Substitutions in an antibody Fv against a Bacillales LuxR family transcriptional regulator

The antibody covered a surface of the LuxR family transcriptional regulator where the N-terminal segment met neighboring helices and loops, presenting aromatic and aliphatic side chains alongside polar groups and exposed backbone.

Target sequence: MAIKQLSNRERDVAVLVAKGKKDVEIARILFISRRRVGELIFNIKEKWEITSRVEIGIGVYYFGWLQFQDDQDAWTPPFYTTGHLQEVQI

Starting Fv: VH: QVQLVQSGAEVKKPGASVKVSCKASGYTITDDDTNWMRQAPGQGLEWMGWIISLFGKSTYADKFQGRVTFTLDTSISTAYMELSRLRSDDTAVYYCARLPRGRIRRNSFDIWGQGTLVTVSS VL: DVVMTQSPLSLPVTLGQPASISCRSSQSLHLLFGKTYLHWYLQKPGQSPQLLIYEVSNRDSGVPDRFSGSGSGTDFTLKISRVEAEDVGVYYCMQYYNIDFTFGQGTKLEIK

Modelled complex:
């Protein structure tokens, strides 16, 4: 069982979803209709065999299509790094 | 001390299958993604696909879809590539390589196995 | 599908002279907010490929500073300022775009 590649437009939408953009914002940024954005999101979910928008964001960061900021501001999830809860420090 | 060590050379007849192993040491094999490449004699490198640990699934280059399977045995830190219905033009050196998920060298193959020659001849 | 085209495919060079290898992609490798994942590998005679330059221009650990990479969009270049005997081998560019990888055809560098 294998996942499928996204089209260039689907990948752009996935990246914007991962940035936390709403469908209206994505439509505006990409100069396409909101309905087209909905179609692209549906296609991403089918190709990756996922059901949620959160899973789109997880996949985008996993593939390195987005990366967290460099050494000075590196972000690490406070609770699930390496499978252990870690104390959050400010 | 990070390395990938592959199984030895194999000779196969057309129509057979081959399974190449790739043992990782010096890192946890599930922390990074293992990719497979091949190189026919005197030819360039060709990517075959990878196991995507996040999804627990593989992706295959179109050319190999339906003939190749990647598996992972985490208990012995070993990845496997099995290619079925072998043809003479499958004769190549097969490589495994590490795809790091960290910030440095991301999405490049930073560590390669030594290669496994598979010869397909009648 | 992204196609990577290298030029030249054969590169005889006099020891101590510069060398330049071109790599061209069939479409832009620019990610909307991301990095350009264009890498260079060297395969010395009888060896596995080894990473030389990652993300267009970053030398891997232990790679001499006579190696440099540059480019953007569809056009990328690897330069060697002064070729040494240990530089003999086949050079490959490779792209990562989406979830698949594509190598160029390779450029065989030889000392003439």
């Amino acid at each position: 069982m294998a996942i499928k590649q996204l089209s260039n437009r689907e990948r752009d939408v996935a990246v914007l979803v991962a940035k936390g953009k709403k469908d209206v914002e994505i439509a505006r940024i990409l100069f396409i209709s909101r309905r087209r954005v909905g179609e692209l999101i549906f296609n991403i979910k089918e190709k990756w065999e996922i059901t949620s928008r959160v899973e789109i964001g997880i996949g985008v960061y996993y593939f390195g299509w987005l990366q967290f900021q460099d050494d000075q501001d590196a972000w690490t999830p406070p609770f699930y790094t390496t499978g252990h809860l870690q104390e959050v420090q400010i | 001390q990070v390395q990938l060590v592959q199984s030895g050379a194999e000779v196969k007849k057309p129509g057979a299958s081959v399974k190449v192993s790739c043992k990782a040491s010096g890192y946890t094999i599930t922390d990074d993604d293992t990719n497979w490449m091949r190189q026919a004699p005197g030819q360039g490198l060709e990517w075959m696909g990878w196991i995507i640990s996040l999804f627990g699934k593989s992706t295959y280059a179109d050319k190999f879809q339906g003939r190749v399977t990647f598996t992972l045995d985490t208990s012995i830190s070993t990845a496997y590539m099995e290619l079925s219905r072998l043809r003479s033009d499958d004769t190549a050196v097969y490589y495994c390589a590490r795809l790091p998920r960290g910030r440095i060298r991301r999405n490049s193959f930073d560590i390669w196995g030594q290669g496994t020659l598979v010869t397909v001849s009648s | 599908d992204v196609v990577m085209t290298q030029s030249p495919l054969s590169l005889p060079v006099t020891l101590g002279q510069p060398a330049s290898i071109s790599c061209r992609s069939s479409q832009s490798l620019h990610l909307l907010f991301g990095k350009t994942y264009l890498h260079w590998y060297l395969q010395k005679p009888g060896q596995s490929p080894q990473l030389l330059i990652y993300e267009v221009s970053n030398r891997d650990s232990g790679v001499p500073d006579r190696f440099s990479g540059s480019g953007s969009g569809t056009d990328f270049t690897l330069k060697i300022s002064r070729v040494e005997a240990e530089d003999v081998g086949v050079y490959y560019c490779m792209q990562y775009y989406n979830i698949d990888f594509t190598f160029g055809q390779g450029t065989k560098l030889e000392i003439k």

Binder residues are marked HC (heavy chain) or LC (light chain) and numbered sequentially along each chain. All structures and effects were computed rather than measured, with variants compared by the scores of their predicted interfaces. Each trial was made on the parent, meaning the best design up to that point.

(1) LC D100H was favored by the calculation and became the parent. In CDR-L3, LC Asp100 had only grazed target Gln5, whereas histidine lay against it and formed a hydrogen bond. A polar ring probably suited the glutamine by offering both a flat surface and a bonding partner, although nearby LC contacts also shifted.

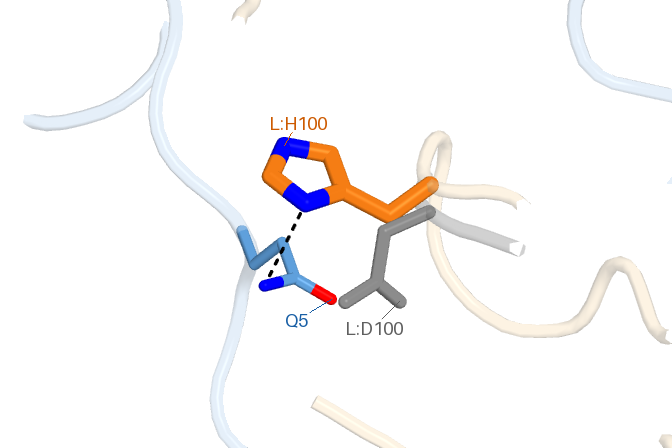
LC D100H is shown beside target Gln5, with the old side chain in gray, the new one in orange and the target in blue. The close-ups each come from a single predicted structure, whose polar contacts are dashed; a bond that most other predictions lack is treated as absent in the text.

(2) HC D32H/S53R was predicted to be advantageous, and both substitutions were carried forward. HC position 32 in CDR-H1 had no persistent target contact before or after. In CDR-H2, HC Ser53 had brushed target Tyr62, and the arginine hydrogen-bonded to it through its own backbone, while HC Arg101 lost its bond to that tyrosine. This exchange did not clearly explain the gain, and neither substitution was tested alone.

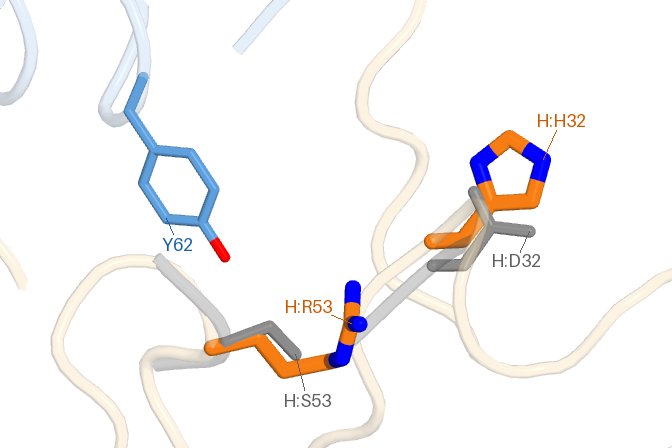
HC D32H/S53R is shown with target Tyr62.

(3) LC I99L/H100N was far inferior by the score. In CDR-L3, LC Ile99 had rested against target Ile3, Gln5 and Phe63, and leucine traded Ile3 for Trp65. LC Asn100 kept a hydrogen bond to target Gln5 but lacked the histidine's packing, and HC Phe55 lost contact with target Phe63. Side-chain shape seemed to matter here, though the cost could not be assigned to either substitution.

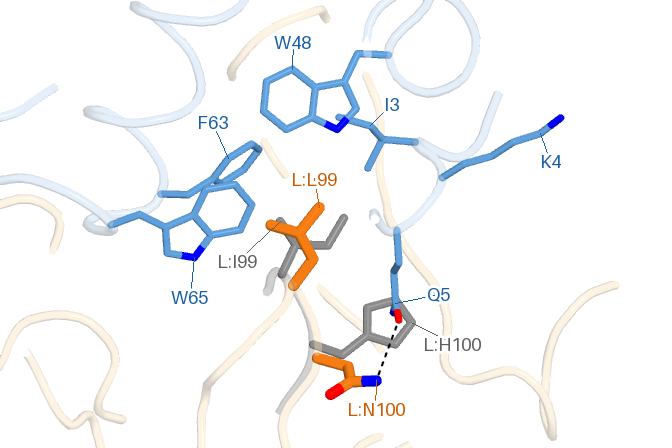
LC I99L/H100N is shown among target Ile3, Gln5, Phe63 and Trp65.

(4) LC G34K was predicted to be tolerated, and the parent was retained. LC Gly34 in CDR-L1 had made marginal contact with target Trp65, and lysine found no lasting partner. The position appeared peripheral enough to accept a long, charged side chain.

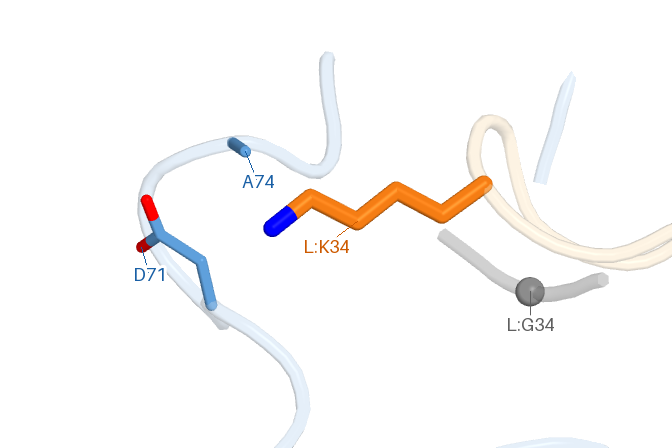
LC G34K is shown with target Asp71 and Ala74, with the old binder superimposed on the new pose.

(5) The calculation strongly disfavored HC F55N. In CDR-H2, HC Phe55 had nestled among target Ile3, Trp48, Ile50 and Phe63, whereas asparagine held no stable contact. The hydrogen bonds from HC Arg53 to target Tyr62 and from LC His100 to target Gln5 also disappeared. A small polar amide presumably could not cover this hydrophobic patch as the ring had.

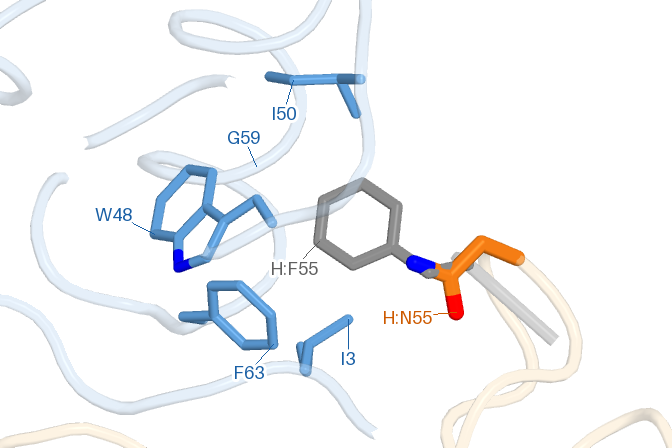
HC F55N is shown with target Ile3, Trp48, Ile50 and Phe63.

(6) LC Y96W was inferior by the score. LC Tyr96 in CDR-L3 had hydrogen-bonded to the backbone of target Phe63, while tryptophan instead packed against Phe63 and Trp65. Nearby, LC Asn98 lost its backbone bond to target Trp65, and LC Ile99 lost contact with target Ile3. The broader indole may have displaced its neighbors in the loop.

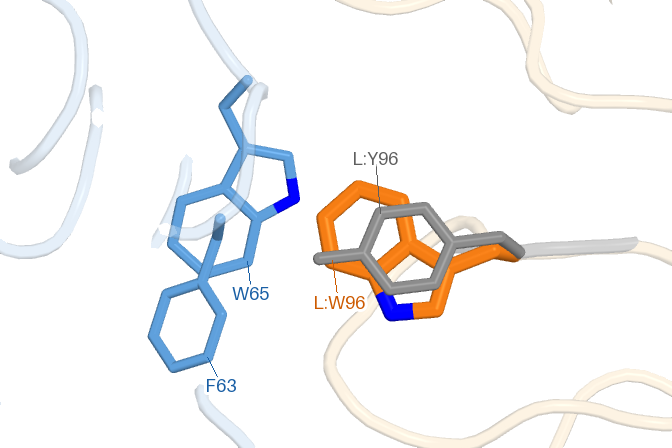
LC Y96W is shown beside target Phe63 and Trp65.

(7) LC Y96R scored about level with the parent and was not adopted. Arginine gave up the hydrogen bond to target Phe63 and only skimmed that residue. LC Ile99 again lost target Ile3, but gained contact with Trp48 and a backbone bond to Gln5. The tyrosine's bond thus appeared replaceable, suggesting that rigid bulk had been tryptophan's drawback.

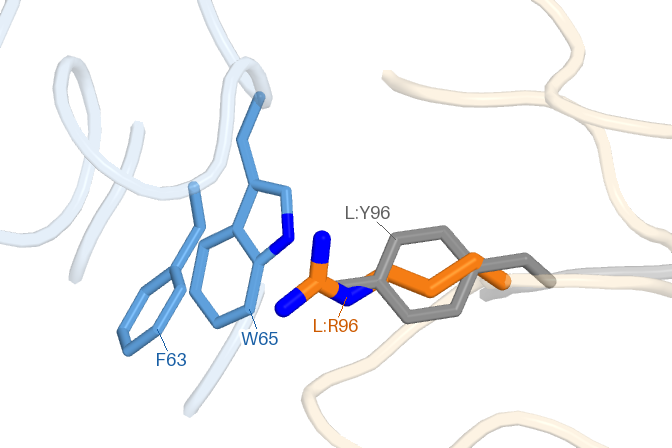
LC Y96R is shown beside target Phe63 and Trp65.

(8) HC F55E/LC L32A was predicted to be severely damaging. In the parent, HC Phe55 had covered the hydrophobic patch, and LC Leu32 in CDR-L1 had touched target Leu16. The variant could not be placed reliably, so its contacts were unknown. A carboxylate facing nonpolar residues was a plausible cause, consistent with trial 5, but the alanine may have contributed.

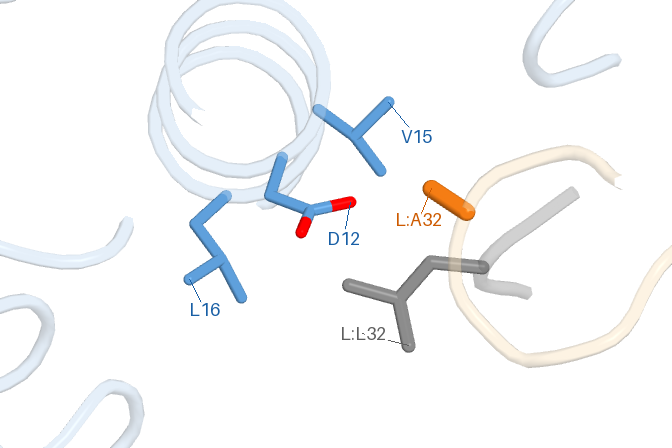
LC L32A is shown with target Asp12, Val15 and Leu16.

(9) The calculation was indifferent to LC K35R, and the parent stood. LC Lys35 in CDR-L1 had lain against target Gln67 and formed a salt bridge with Asp70. Arginine kept the packing and exchanged the bridge for a hydrogen bond to Gln67, apparently an even trade.

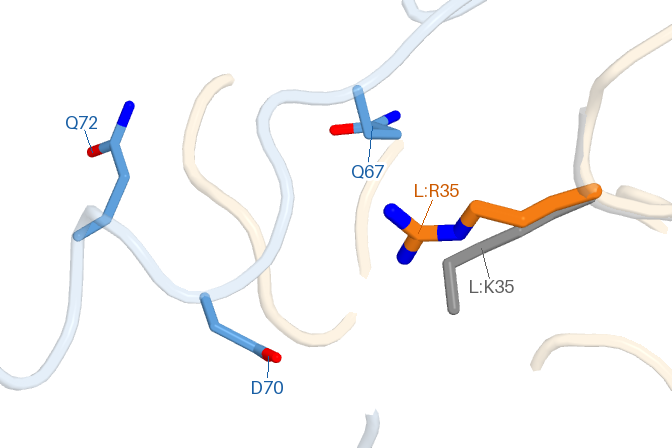
LC K35R is shown with target Gln67, Asp70 and Gln72.

(10) HC T28N/LC K35R was predicted to be neutral and was not kept. Neither threonine nor asparagine at HC position 28 in CDR-H1 engaged the target consistently, and LC Arg35 behaved as before. Comparison with trial 9 suggested that the HC substitution had little effect.

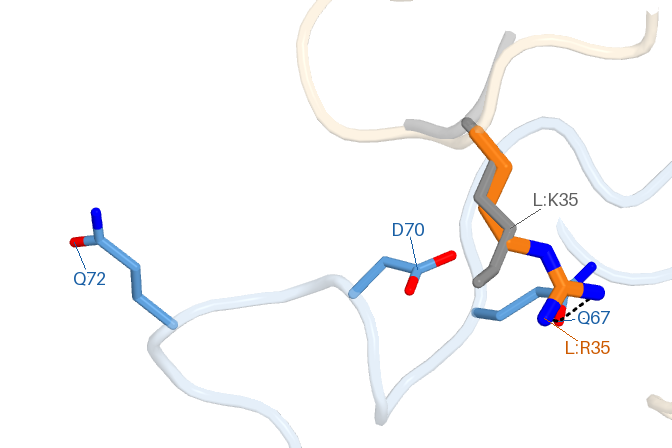
The LC K35R substitution of this pair is shown with target Gln67, Asp70 and Gln72.

(11) HC T59E was disfavored by the calculation. HC Thr59 in CDR-H2 had hydrogen-bonded to the backbone of target Ile3, whereas glutamate merely rested against that residue. LC Asp1 and LC His100 also lost their bonds to target Gln5. The short hydroxyl side chain probably helped position the target's N-terminal segment in a way the longer carboxylate could not.

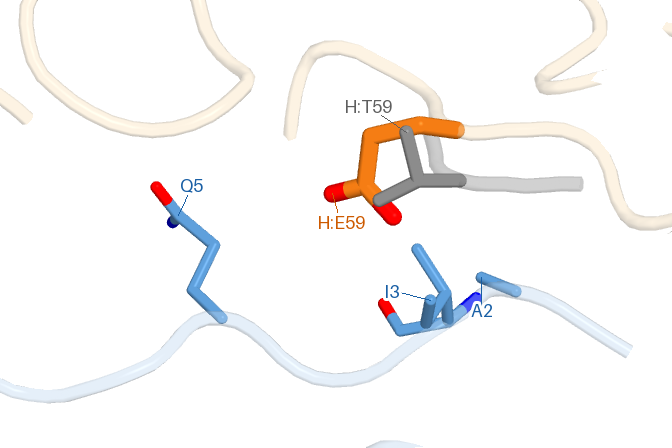
HC T59E is shown alongside target Ala2, Ile3 and Gln5.

(12) HC S58W was predicted to be damaging. Tryptophan preserved the serine's backbone pairing between CDR-H2 and target Ile3, added a backbone bond to Met1, and packed against Met1 and Ala2. Elsewhere, LC Asn98 lost its bond to target Trp65. The contacts did not readily explain the decline, although a possibly mobile chain end may offer little reward for extra packing.

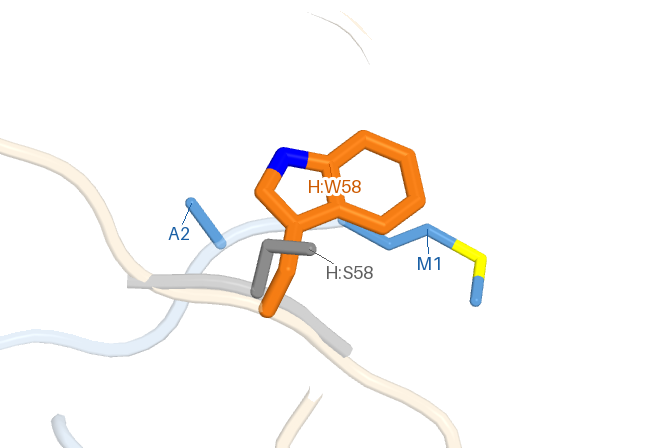
HC S58W is shown with target Met1 and Ala2.

(13) LC L31D was superior by the score and became the parent. LC Leu31 in CDR-L1 had leaned against target Arg11, and aspartate formed a salt bridge with it. LC Phe33 regained contact with target Leu66, while LC Leu32 lost target Leu16. Pairing the charge of this helical arginine was likely worth more than nonpolar contact with it.

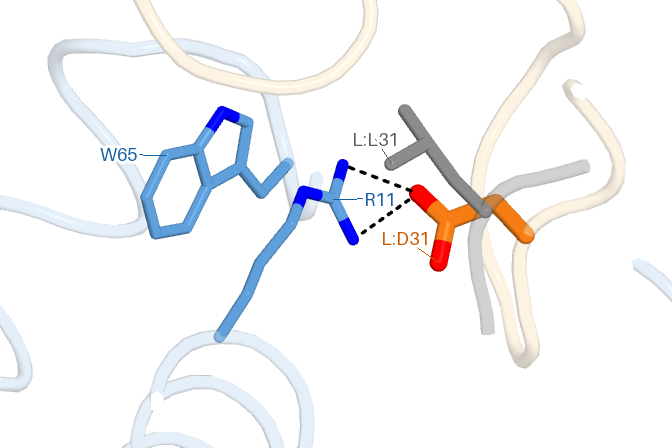
LC L31D is shown with target Arg11 and Trp65.

(14) HC N107H/LC L32Q was heavily disfavored by the calculation. In CDR-H3, histidine kept the asparagine's hydrogen bond to the backbone of target Phe63 and added packing against Phe63 and Gly64. LC Leu32 had lacked a stable contact in this parent, and glutamine scarcely reached target Asp12. LC hydrogen bonds to target Asn8, Arg11 and Trp65 were lost. The larger ring may have shifted the neighboring LC loops, but the substitutions were not separated.

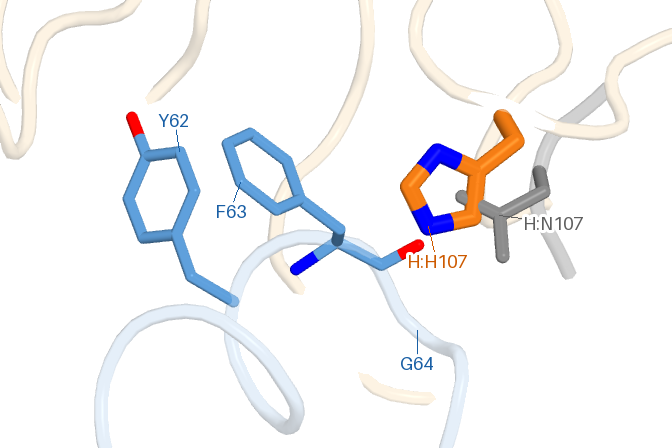
HC N107H is shown with target Tyr62, Phe63 and Gly64.

(15) By the score, LC N98Y/I99W was far inferior to the parent. LC Asn98 in CDR-L3 had packed against target Gln5 and Trp65 and hydrogen-bonded to Trp65 and the Leu6 backbone. Tyrosine instead bonded to the backbone of target Ser7 and lay against Arg11. LC Trp99 kept the isoleucine's partners and added target Trp48 and Trp65, yet surrounding bonds to target Ile3, Gln5 and Asn8 disappeared. Together, the larger side chains probably pushed the N-terminal segment out of place.

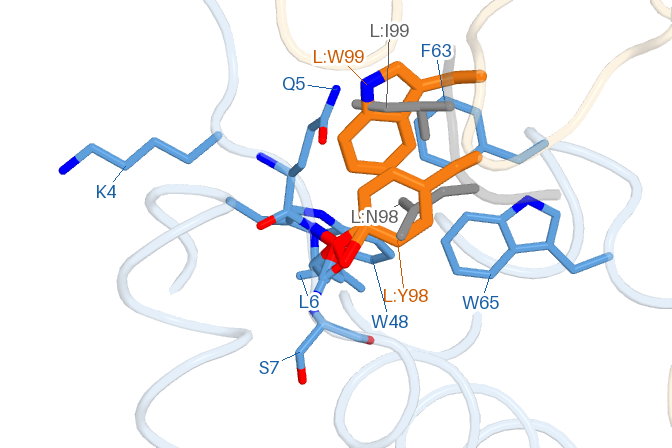
LC N98Y/I99W is shown among target Gln5, Leu6, Ser7, Trp48, Phe63 and Trp65.

The best design was that of trial 13, carrying HC D32H/S53R and LC L31D/D100H. It was far superior to the start by the score, and its interface was predicted with confidence.

Final Fv: VH: QVQLVQSGAEVKKPGASVKVSCKASGYTITDHDTNWMRQAPGQGLEWMGWIIRLFGKSTYADKFQGRVTFTLDTSISTAYMELSRLRSDDTAVYYCARLPRGRIRRNSFDIWGQGTLVTVSS VL: DVVMTQSPLSLPVTLGQPASISCRSSQSLHDLFGKTYLHWYLQKPGQSPQLLIYEVSNRDSGVPDRFSGSGSGTDFTLKISRVEAEDVGVYYCMQYYNIHFTFGQGTKLEIK

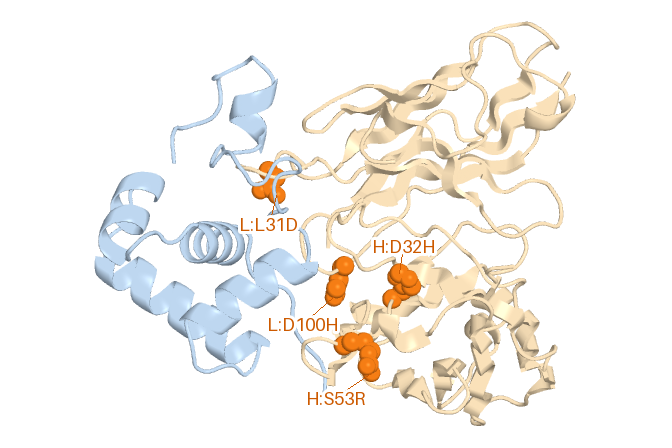
The final complex is shown with the target in pale blue, the binder in pale orange and the side chains that differ from the start as orange spheres.

Overall, the predictions favored a hydrophobic center bordered by well-matched polar groups. Aromatic HC Phe55 covered target Ile3, Trp48, Ile50 and Phe63, with branched LC Ile99 sharing part of that patch. HC Trp50, Ile52 and Leu54 packed around target Tyr62, although they were not varied. At the border, the calculation preferred an acid at LC 31 facing target Arg11, histidine at LC 100 facing target Gln5, and small hydroxyl residues at HC 58 and 59 along the target's N-terminal backbone. HC His32 and Arg53 were favored as a pair, while HC 28, LC 34 and LC 35 accepted the substitutions tried without benefit.

The predictions argued against a polar residue at HC 55, glutamate at HC 59, and tryptophan at HC 58 or LC 96, though the latter position accepted arginine. On the evidence of paired substitutions only, they also favored keeping compact asparagines at HC 107 and LC 98 to bond with the target backbone, and isoleucine at LC 99. Added bulk often made new contacts yet scored worse.